The target is a carrier domain-containing protein from Gammaproteobacteria, with the sequence: MDSVDAVRDFIKSLLELKGESSDVSDTEPLLPAGLIDSMDVVQTVLFLEENFGVDFSVRPFTPDDFESIESISRLASLEQWRI

The starting binder is a nanobody (VHH), with the sequence: QVQLQESGGGLVQPGGSLRLSCAASGRISSNYAMSWFRQAPGKEREFVATATVRSGLAFYADSVQGRFTVSRDNAKNTVYLQMNSLKPEDTAVYYCAIILSRGYSPNEFYWGQGTQVTVSS

Backbone model:
Amino acid sequence: MDSVDAVRDFIKSLLELKGESSDVSDTEPLLPAGLIDSMDVVQTVLFLEENFGVDFSVRPFTPDDFESIESISRLASLEQWRI
Amino acid sequence: QVQLQESGGGLVQPGGSLRLSCAASGRISSNYAMSWFRQAPGKEREFVATATVRSGLAFYADSVQGRFTVSRDNAKNTVYLQMNSLKPEDTAVYYCAIILSRGYSPNEFYWGQGTQVTVSS
């Protein structure tokens, strides 16, 4: 499963558990629109660390990285490890 | 199977400080964070602060940013919450929690029994 598919499934499951609509596009605002909150960001960080080996101790992120499924998926990409 | 035990709560005057501790026991097979939540009478339980175990990142609710500091002792598997500049609105039962890496609801986390913090003049 590529990172976009895995992140999409994860975010949709978070939204469903909150009782929200999970009908979101990959570019729809999440954190800026308040669809996810700080606890959801924590769970997403843990998910990326476990499933994609992202090392946030050496790789900083900003709120912009949690804008959408597409943005979060870029955190999981191997290309981001090369910067 | 995982047990959490909070300590350090009490009564303190406004502007005072307290330090909470929470020790975790048992096995956790997935990635996790050790977190603090609080619940005031008549209110929903709310996020306060968390520390991720692999990266050591700290996250704070806006209401406590700059006043509270979360830290962790990995060897003791213990999370701490240093609470400074306490206000009456910080009065609550404070819960320690283990937040898992999966997309689960809060009722699937591990929770402690809570410790009372009262800020009163």

The site centers on the helical stretch from target Ser38 to Phe52 and the loop that follows. Hydrophobic Met39, Val42 and Leu46 lie along the helix with polar Gln43 and acidic Glu49 and Glu50, while the loop presents Phe56 and Phe61. The nanobody engages this surface with all three complementarity-determining regions (CDRs) and part of its framework. Residues are numbered sequentially along each chain, without an antibody numbering scheme. All structures and effects on binding are computed and await experimental testing.

## Variant 1: N31H

Carrying N31H, the binder is predicted to interact more weakly than the starting design, which is the current lead. In CDR1, Asn31 hydrogen-bonds to target Glu49, Glu50 and the Leu46 backbone. Histidine rests against both glutamates but keeps none of these bonds, suggesting that its ring fits this polar spot poorly.

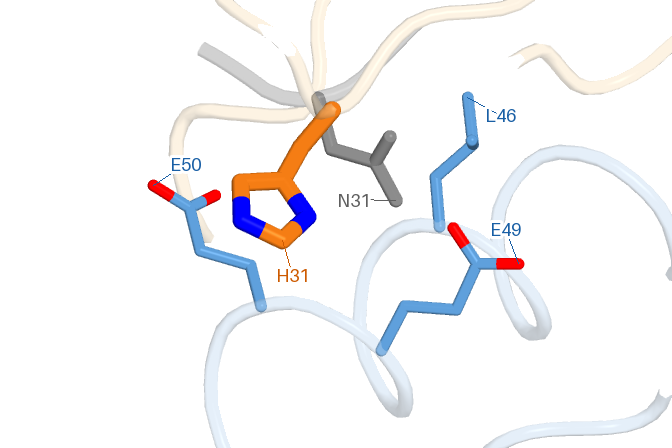
N31H near target Leu46, Glu49 and Glu50, with the old side chain gray, the new one orange and target residues blue. Dashes in these pictures mark polar contacts in a single prediction; the text goes by what most predictions agree on, which may be fewer bonds.

## Variant 2: S101Y

Predicted binding by the S101Y variant trails the current lead. In CDR3, Ser101 touches target Leu46 and hydrogen-bonds to Glu50. Tyrosine trades that bond for one to target Asn51 and reaches target Phe47, but binder Asn31 loses contact with Leu46. The added bulk may displace CDR1.

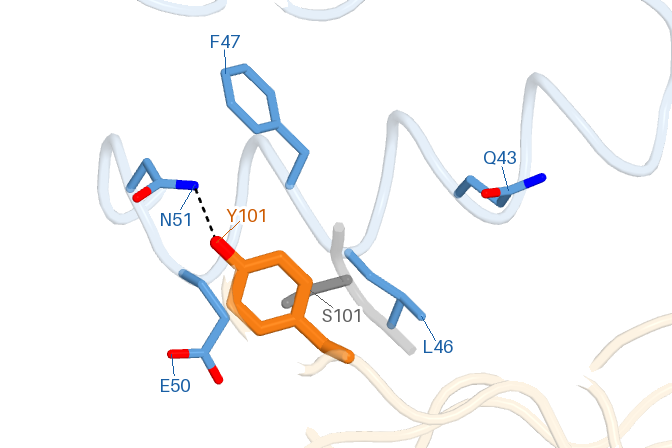
S101Y beside target Leu46, Phe47, Glu50 and Asn51.

## Variant 3: Y32V/Y104V

Y32V/Y104V probably impairs recognition, according to the model. Position 32 in CDR1 only grazes target Leu46 with either side chain. In CDR3, Val104 lacks the backbone hydrogen bond that Tyr104 makes to target Gln43, and binder Asn31 also loses bonds. The cost cannot be assigned to either mutation alone.

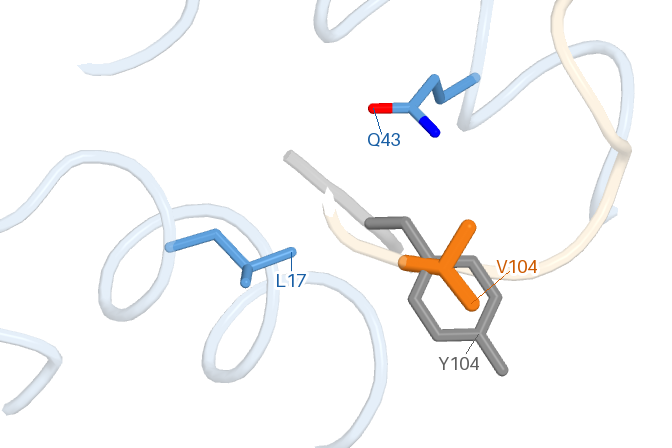
Y104V near target Leu17 and Gln43.

## Variant 4: S30A/Y32R

In the model, S30A/Y32R appears to compromise binding. Ala30 gives up serine's faint contact with target Glu50, while Arg32 forms a salt bridge to that glutamate and leans on target Leu46. However, the pose shifts and binder Asn31 loses its bonds to Leu46 and Glu49, which may outweigh the new charge pair.

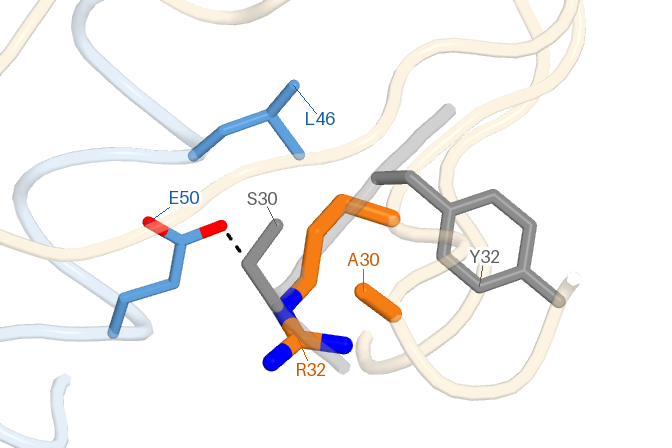
S30A/Y32R near target Leu46 and Glu50.

## Variant 5: L100Y

L100Y probably does not alter affinity, the model suggests, and the current lead is retained. In CDR3, Leu100 merely brushes target Gln43 and Leu46, and tyrosine makes no persistent contact. Such a peripheral position plausibly has room for a ring.

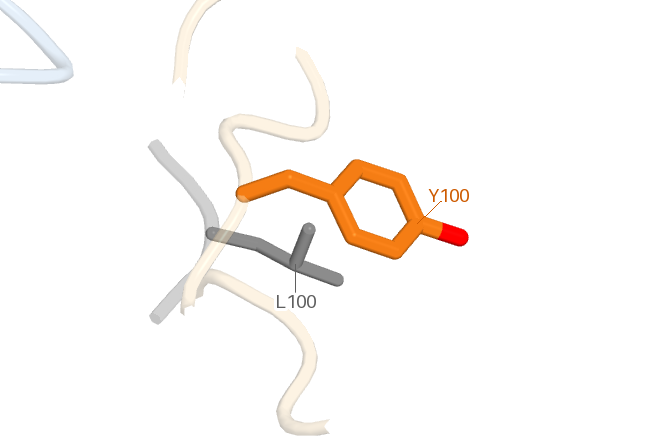
L100Y, with no target residue close enough to be drawn.

## Variant 6: T52Y

For T52Y, predicted binding is down. In CDR2, Thr52 sits against target Leu46, whereas tyrosine extends to target Val42, Val45 and Phe61. The pose shifts and binder Asn31 loses its hold on Leu46, so the ring seems to fit only by disturbing other contacts.

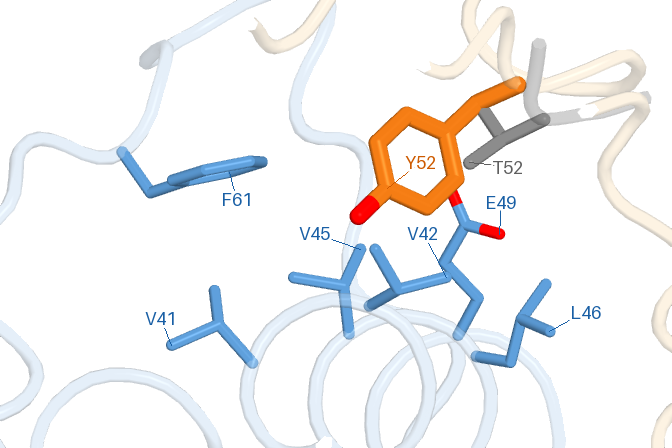
T52Y among target Val42, Val45, Leu46 and Phe61.

## Variant 7: R102Q

With R102Q, the modeled interaction matches that of the current lead, which stays unchanged. Arg102 in CDR3 bonds to target Gln43 through its backbone. Glutamine loses this bond and only skims target Glu50, but binder Gly103 now bonds to Gln43, perhaps compensating.

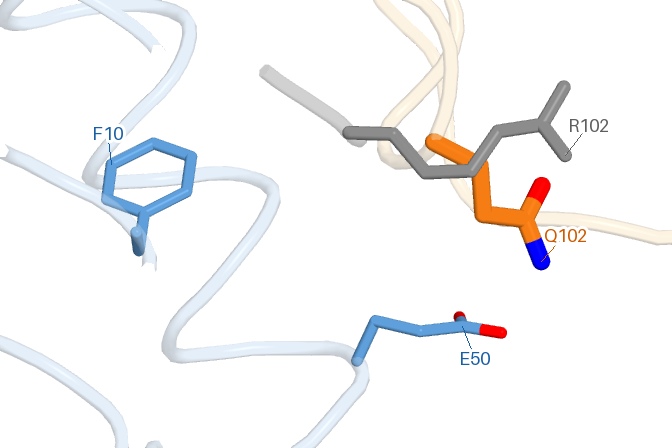
R102Q near target Phe10 and Glu50.

## Variant 8: S101F

The S101F variant falls behind the current lead in predicted binding. Phenylalanine lies against target Leu46, Phe47 and Glu50 without serine's hydrogen bond, and binder Asn31 again loses Leu46. Both aromatics thus have the same effect, which points to ring size as the difficulty.

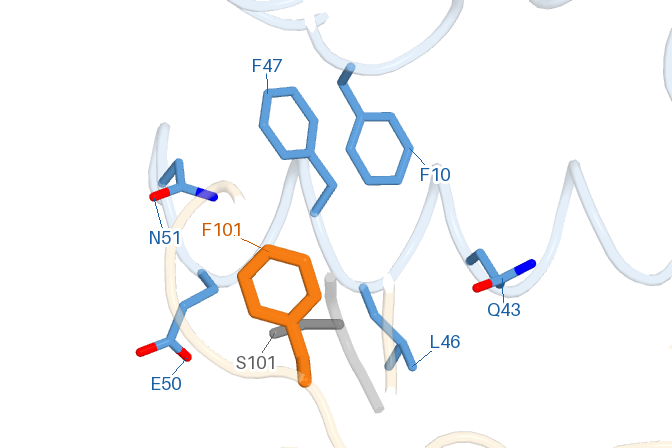
S101F beside target Leu46, Phe47 and Glu50.

## Variant 9: R102H

The model indicates that R102H probably leaves recognition intact, and it is not carried forward. Histidine makes no lasting target contact, and binder Gly103 again takes over the backbone bond to target Gln43. The arginine side chain appears dispensable, even on this acidic target.

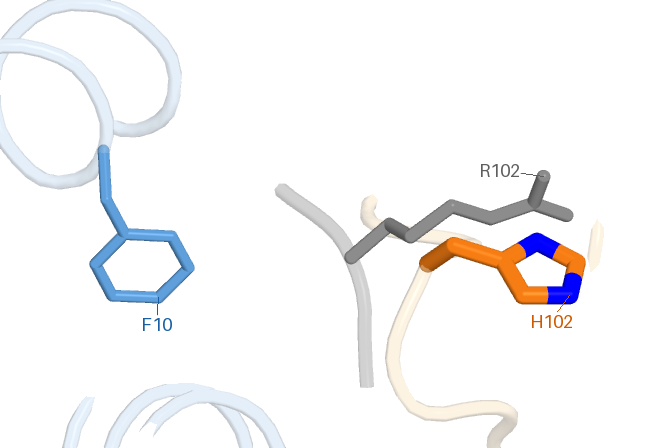
R102H near target Phe10.

## Variant 10: S101A

S101A appears to boost binding in the model and becomes the current lead. Alanine touches target Glu50 without hydrogen-bonding to it, while binder Arg54 gains a salt bridge to Glu50 and a bond to the target Glu49 backbone.

CDR3 also rearranges its contacts: Ile99 meets target Leu46, Tyr104 lies among target Met1, Ala6, Phe47, Asn51 and Phe52, Pro106 touches target Leu17, and Asn107 bonds to target Gln43. Since the Arg54 contacts also arise with S101F, the likelier explanation is that a small, nonpolar side chain lets CDR3 settle without crowding CDR1.

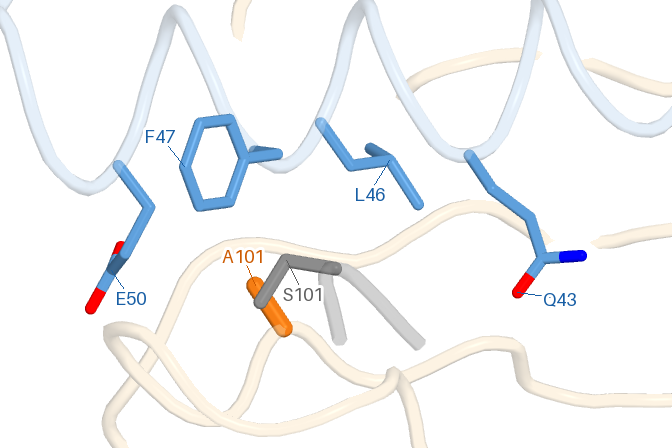
S101A near target Gln43, Leu46, Phe47 and Glu50.

## Variant 11: S55L/N107T

S55L/N107T is predicted to lower affinity sharply. In CDR2, Ser55 hydrogen-bonds to target Glu49 and touches target Phe56 and Ser57. Leucine instead lies against acidic target Glu49 and Asp55, with no hydroxyl to offer them. Thr107 keeps a bond to target Gln43 but loses asparagine's bond to its backbone. Either polar loss could contribute.

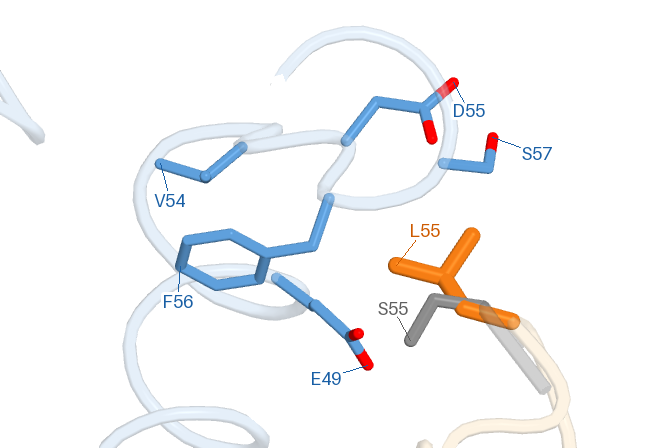
S55L near target Glu49, Asp55, Phe56 and Ser57.

## Variant 12: T52Y

With T52Y now added to the S101A lead, predicted binding is far down. Tyrosine keeps threonine's contact with target Leu46 and adds Val42, Val45 and Phe61, yet binder Asn31 loses its bonds to target Leu46 and Glu50. Extra hydrophobic contact again seems to come at the expense of CDR1.

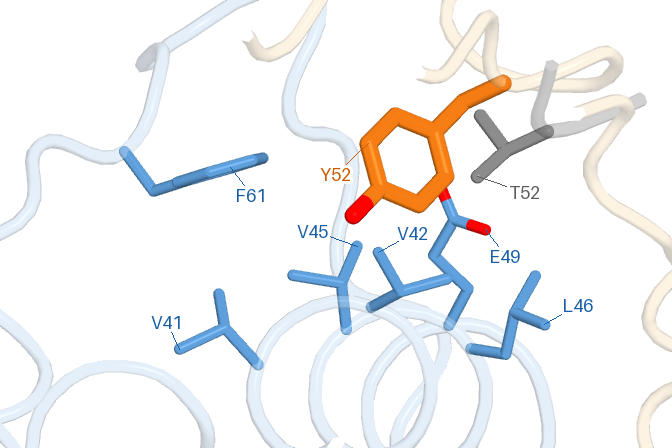
T52Y among target Val42, Val45, Leu46 and Phe61.

## Variant 13: Y32T

Carrying Y32T, the binder forms a weaker predicted interaction than the current lead. Both side chains scarcely reach target Leu46, so direct contact does not explain the result. Neighboring Asn31 loses its hydrogen bonds, suggesting that Tyr32 supports the shape of CDR1.

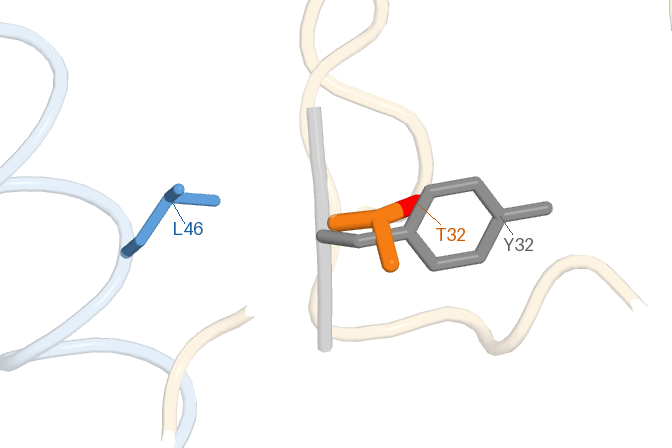
Y32T near target Leu46.

## Variant 14: L57R

Predicted binding by the L57R variant lags far behind the current lead. In CDR2, Leu57 rests on target Phe61. Arginine exchanges this contact for hydrogen bonds to the backbone of target Phe56 and Arg59, apparently a poor return for placing a charge by an aromatic patch.

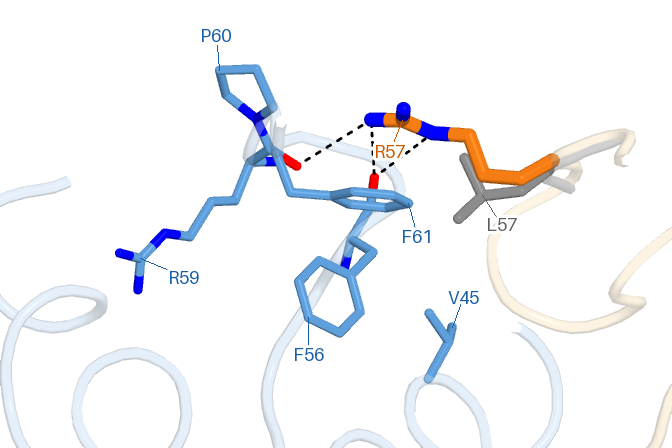
L57R near target Phe56, Arg59 and Phe61.

## Variant 15: S30N/Y104N

The model suggests that S30N/Y104N probably weakens recognition. Asn30 loses serine's marginal contact with target Glu50. Asn104 only grazes target Phe47, leaving the broad surface that Tyr104 covers from target Met1 and Ala6 to Phe52. Losing the ring is the likelier cause, although the pair does not isolate it.

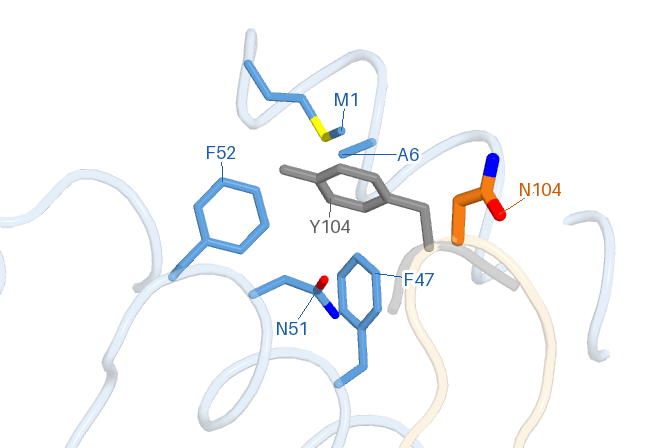
Y104N near target Met1, Ala6, Phe47, Asn51 and Phe52.

## Variant 16: T52V/L57M

T52V/L57M appears to compromise modeled binding severely. Val52 contacts target Val45 in place of Leu46, while Met57 keeps target Phe61 and adds Phe56. Binder Asn31 loses contacts with target Leu46 and Glu50. These modest changes do not readily explain so large an effect, and neither mutation can be singled out.

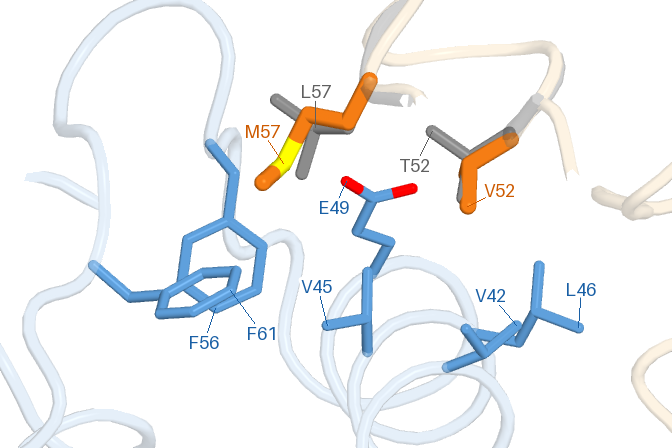
T52V/L57M near target Val45, Leu46, Phe56 and Phe61.

## Variant 17: T52P

T52P probably reduces affinity greatly, according to the model. Proline loses threonine's contact with target Leu46, and binder Ser55 loses its packing against target Phe56. With its constrained backbone and no amide hydrogen, proline may distort CDR2. Taken together, the mutations here suggest that threonine's size and hydrogen-bonding capacity suit the loop.

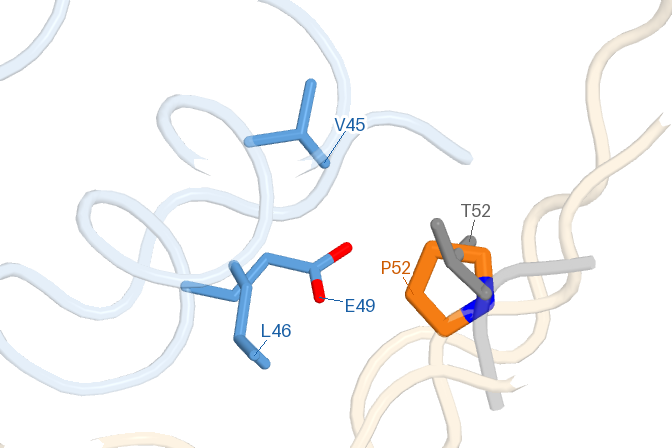
T52P near target Val45, Leu46 and Glu49.

## Variant 18: P106L

For P106L, predicted binding is up, and this variant becomes the current lead. At this CDR3 position, proline touches only target Leu17, whereas leucine spans target Ser13, Leu14 and Leu17. The longer side chain probably buries more of this largely hydrophobic helical surface, with little disturbance elsewhere.

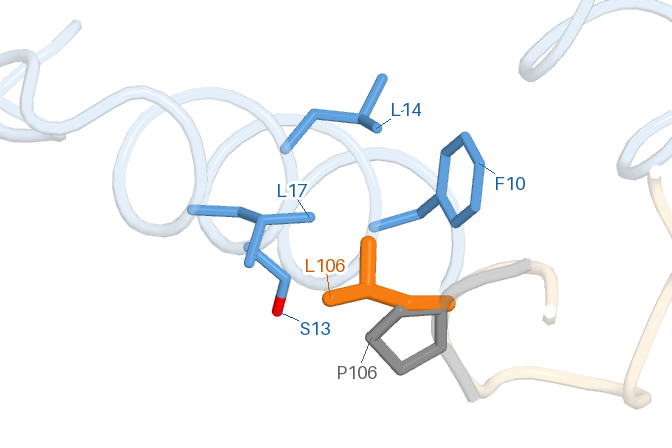
P106L beside target Ser13, Leu14 and Leu17.

## Variant 19: N31S/R102N

With N31S/R102N, the predicted interaction is stronger than that of the current lead, and both mutations are kept. Ser31 preserves the hydrogen bonds to target Glu49 and Glu50 but drops the one to the Leu46 backbone. Position 102 has no stable target contact before or after. Binder Ser55 gains a backbone bond to Glu49, while binder Arg54 loses its salt bridge to Glu50. A smaller polar residue at 31 may fit the glutamates better, but the gain belongs to the pair.

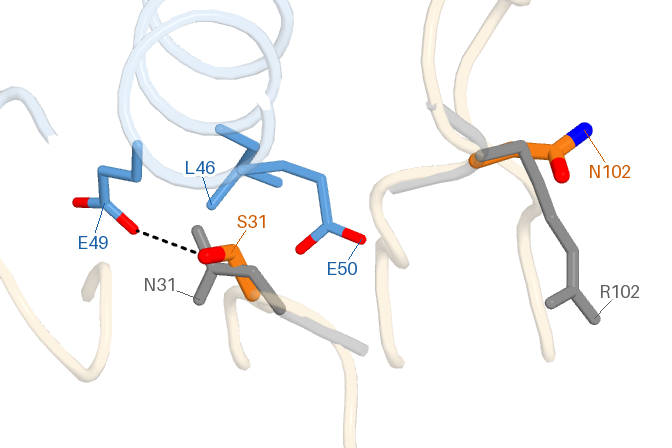
N31S/R102N near target Leu46, Glu49 and Glu50.

The best design overall carries N31S/S101A/R102N/P106L and is predicted to bind far better than the starting nanobody, with a confidently modeled interface. Its sequence is: QVQLQESGGGLVQPGGSLRLSCAASGRISSSYAMSWFRQAPGKEREFVATATVRSGLAFYADSVQGRFTVSRDNAKNTVYLQMNSLKPEDTAVYYCAIILANGYSLNEFYWGQGTQVTVSS

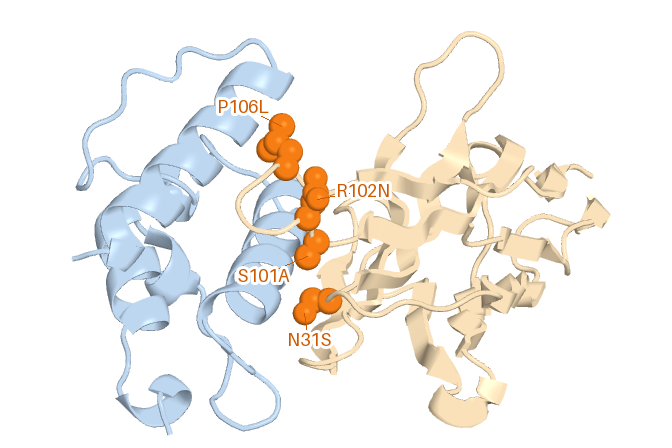
The final complex, with the target pale blue, the binder pale orange and side chains that differ from the start as orange spheres.

The predictions favor a binder that covers the target's hydrophobic surfaces while hydrogen-bonding to its acidic edge. Binder Phe37, Phe47 and Ile99 meet target Met39, binder Ala33, Ile99 and Ala101 meet target Leu46, and binder Leu57 and Phe59 lie against target Phe61 and nearby valines. In CDR3, the preferred arrangement is a small residue at 101, an aromatic at 104 against target Phe47 and Phe52, and leucine at 106 against target Leu14 and Leu17, with Asn107 and Phe109 beside target Gln43. Compact polar side chains at binder positions 31 and 55 suit target Glu49, with 31 also engaging Glu50.

The models also favor keeping binder Tyr32 and Thr52, which may shape their loops, whereas positions 100 and 102 tolerate the substitutions tried. They argue against rings at 31 and 101, tyrosine or proline at 52, and arginine at 57. On this target, added contacts seem to help only when they leave CDR1 seated against the two glutamates.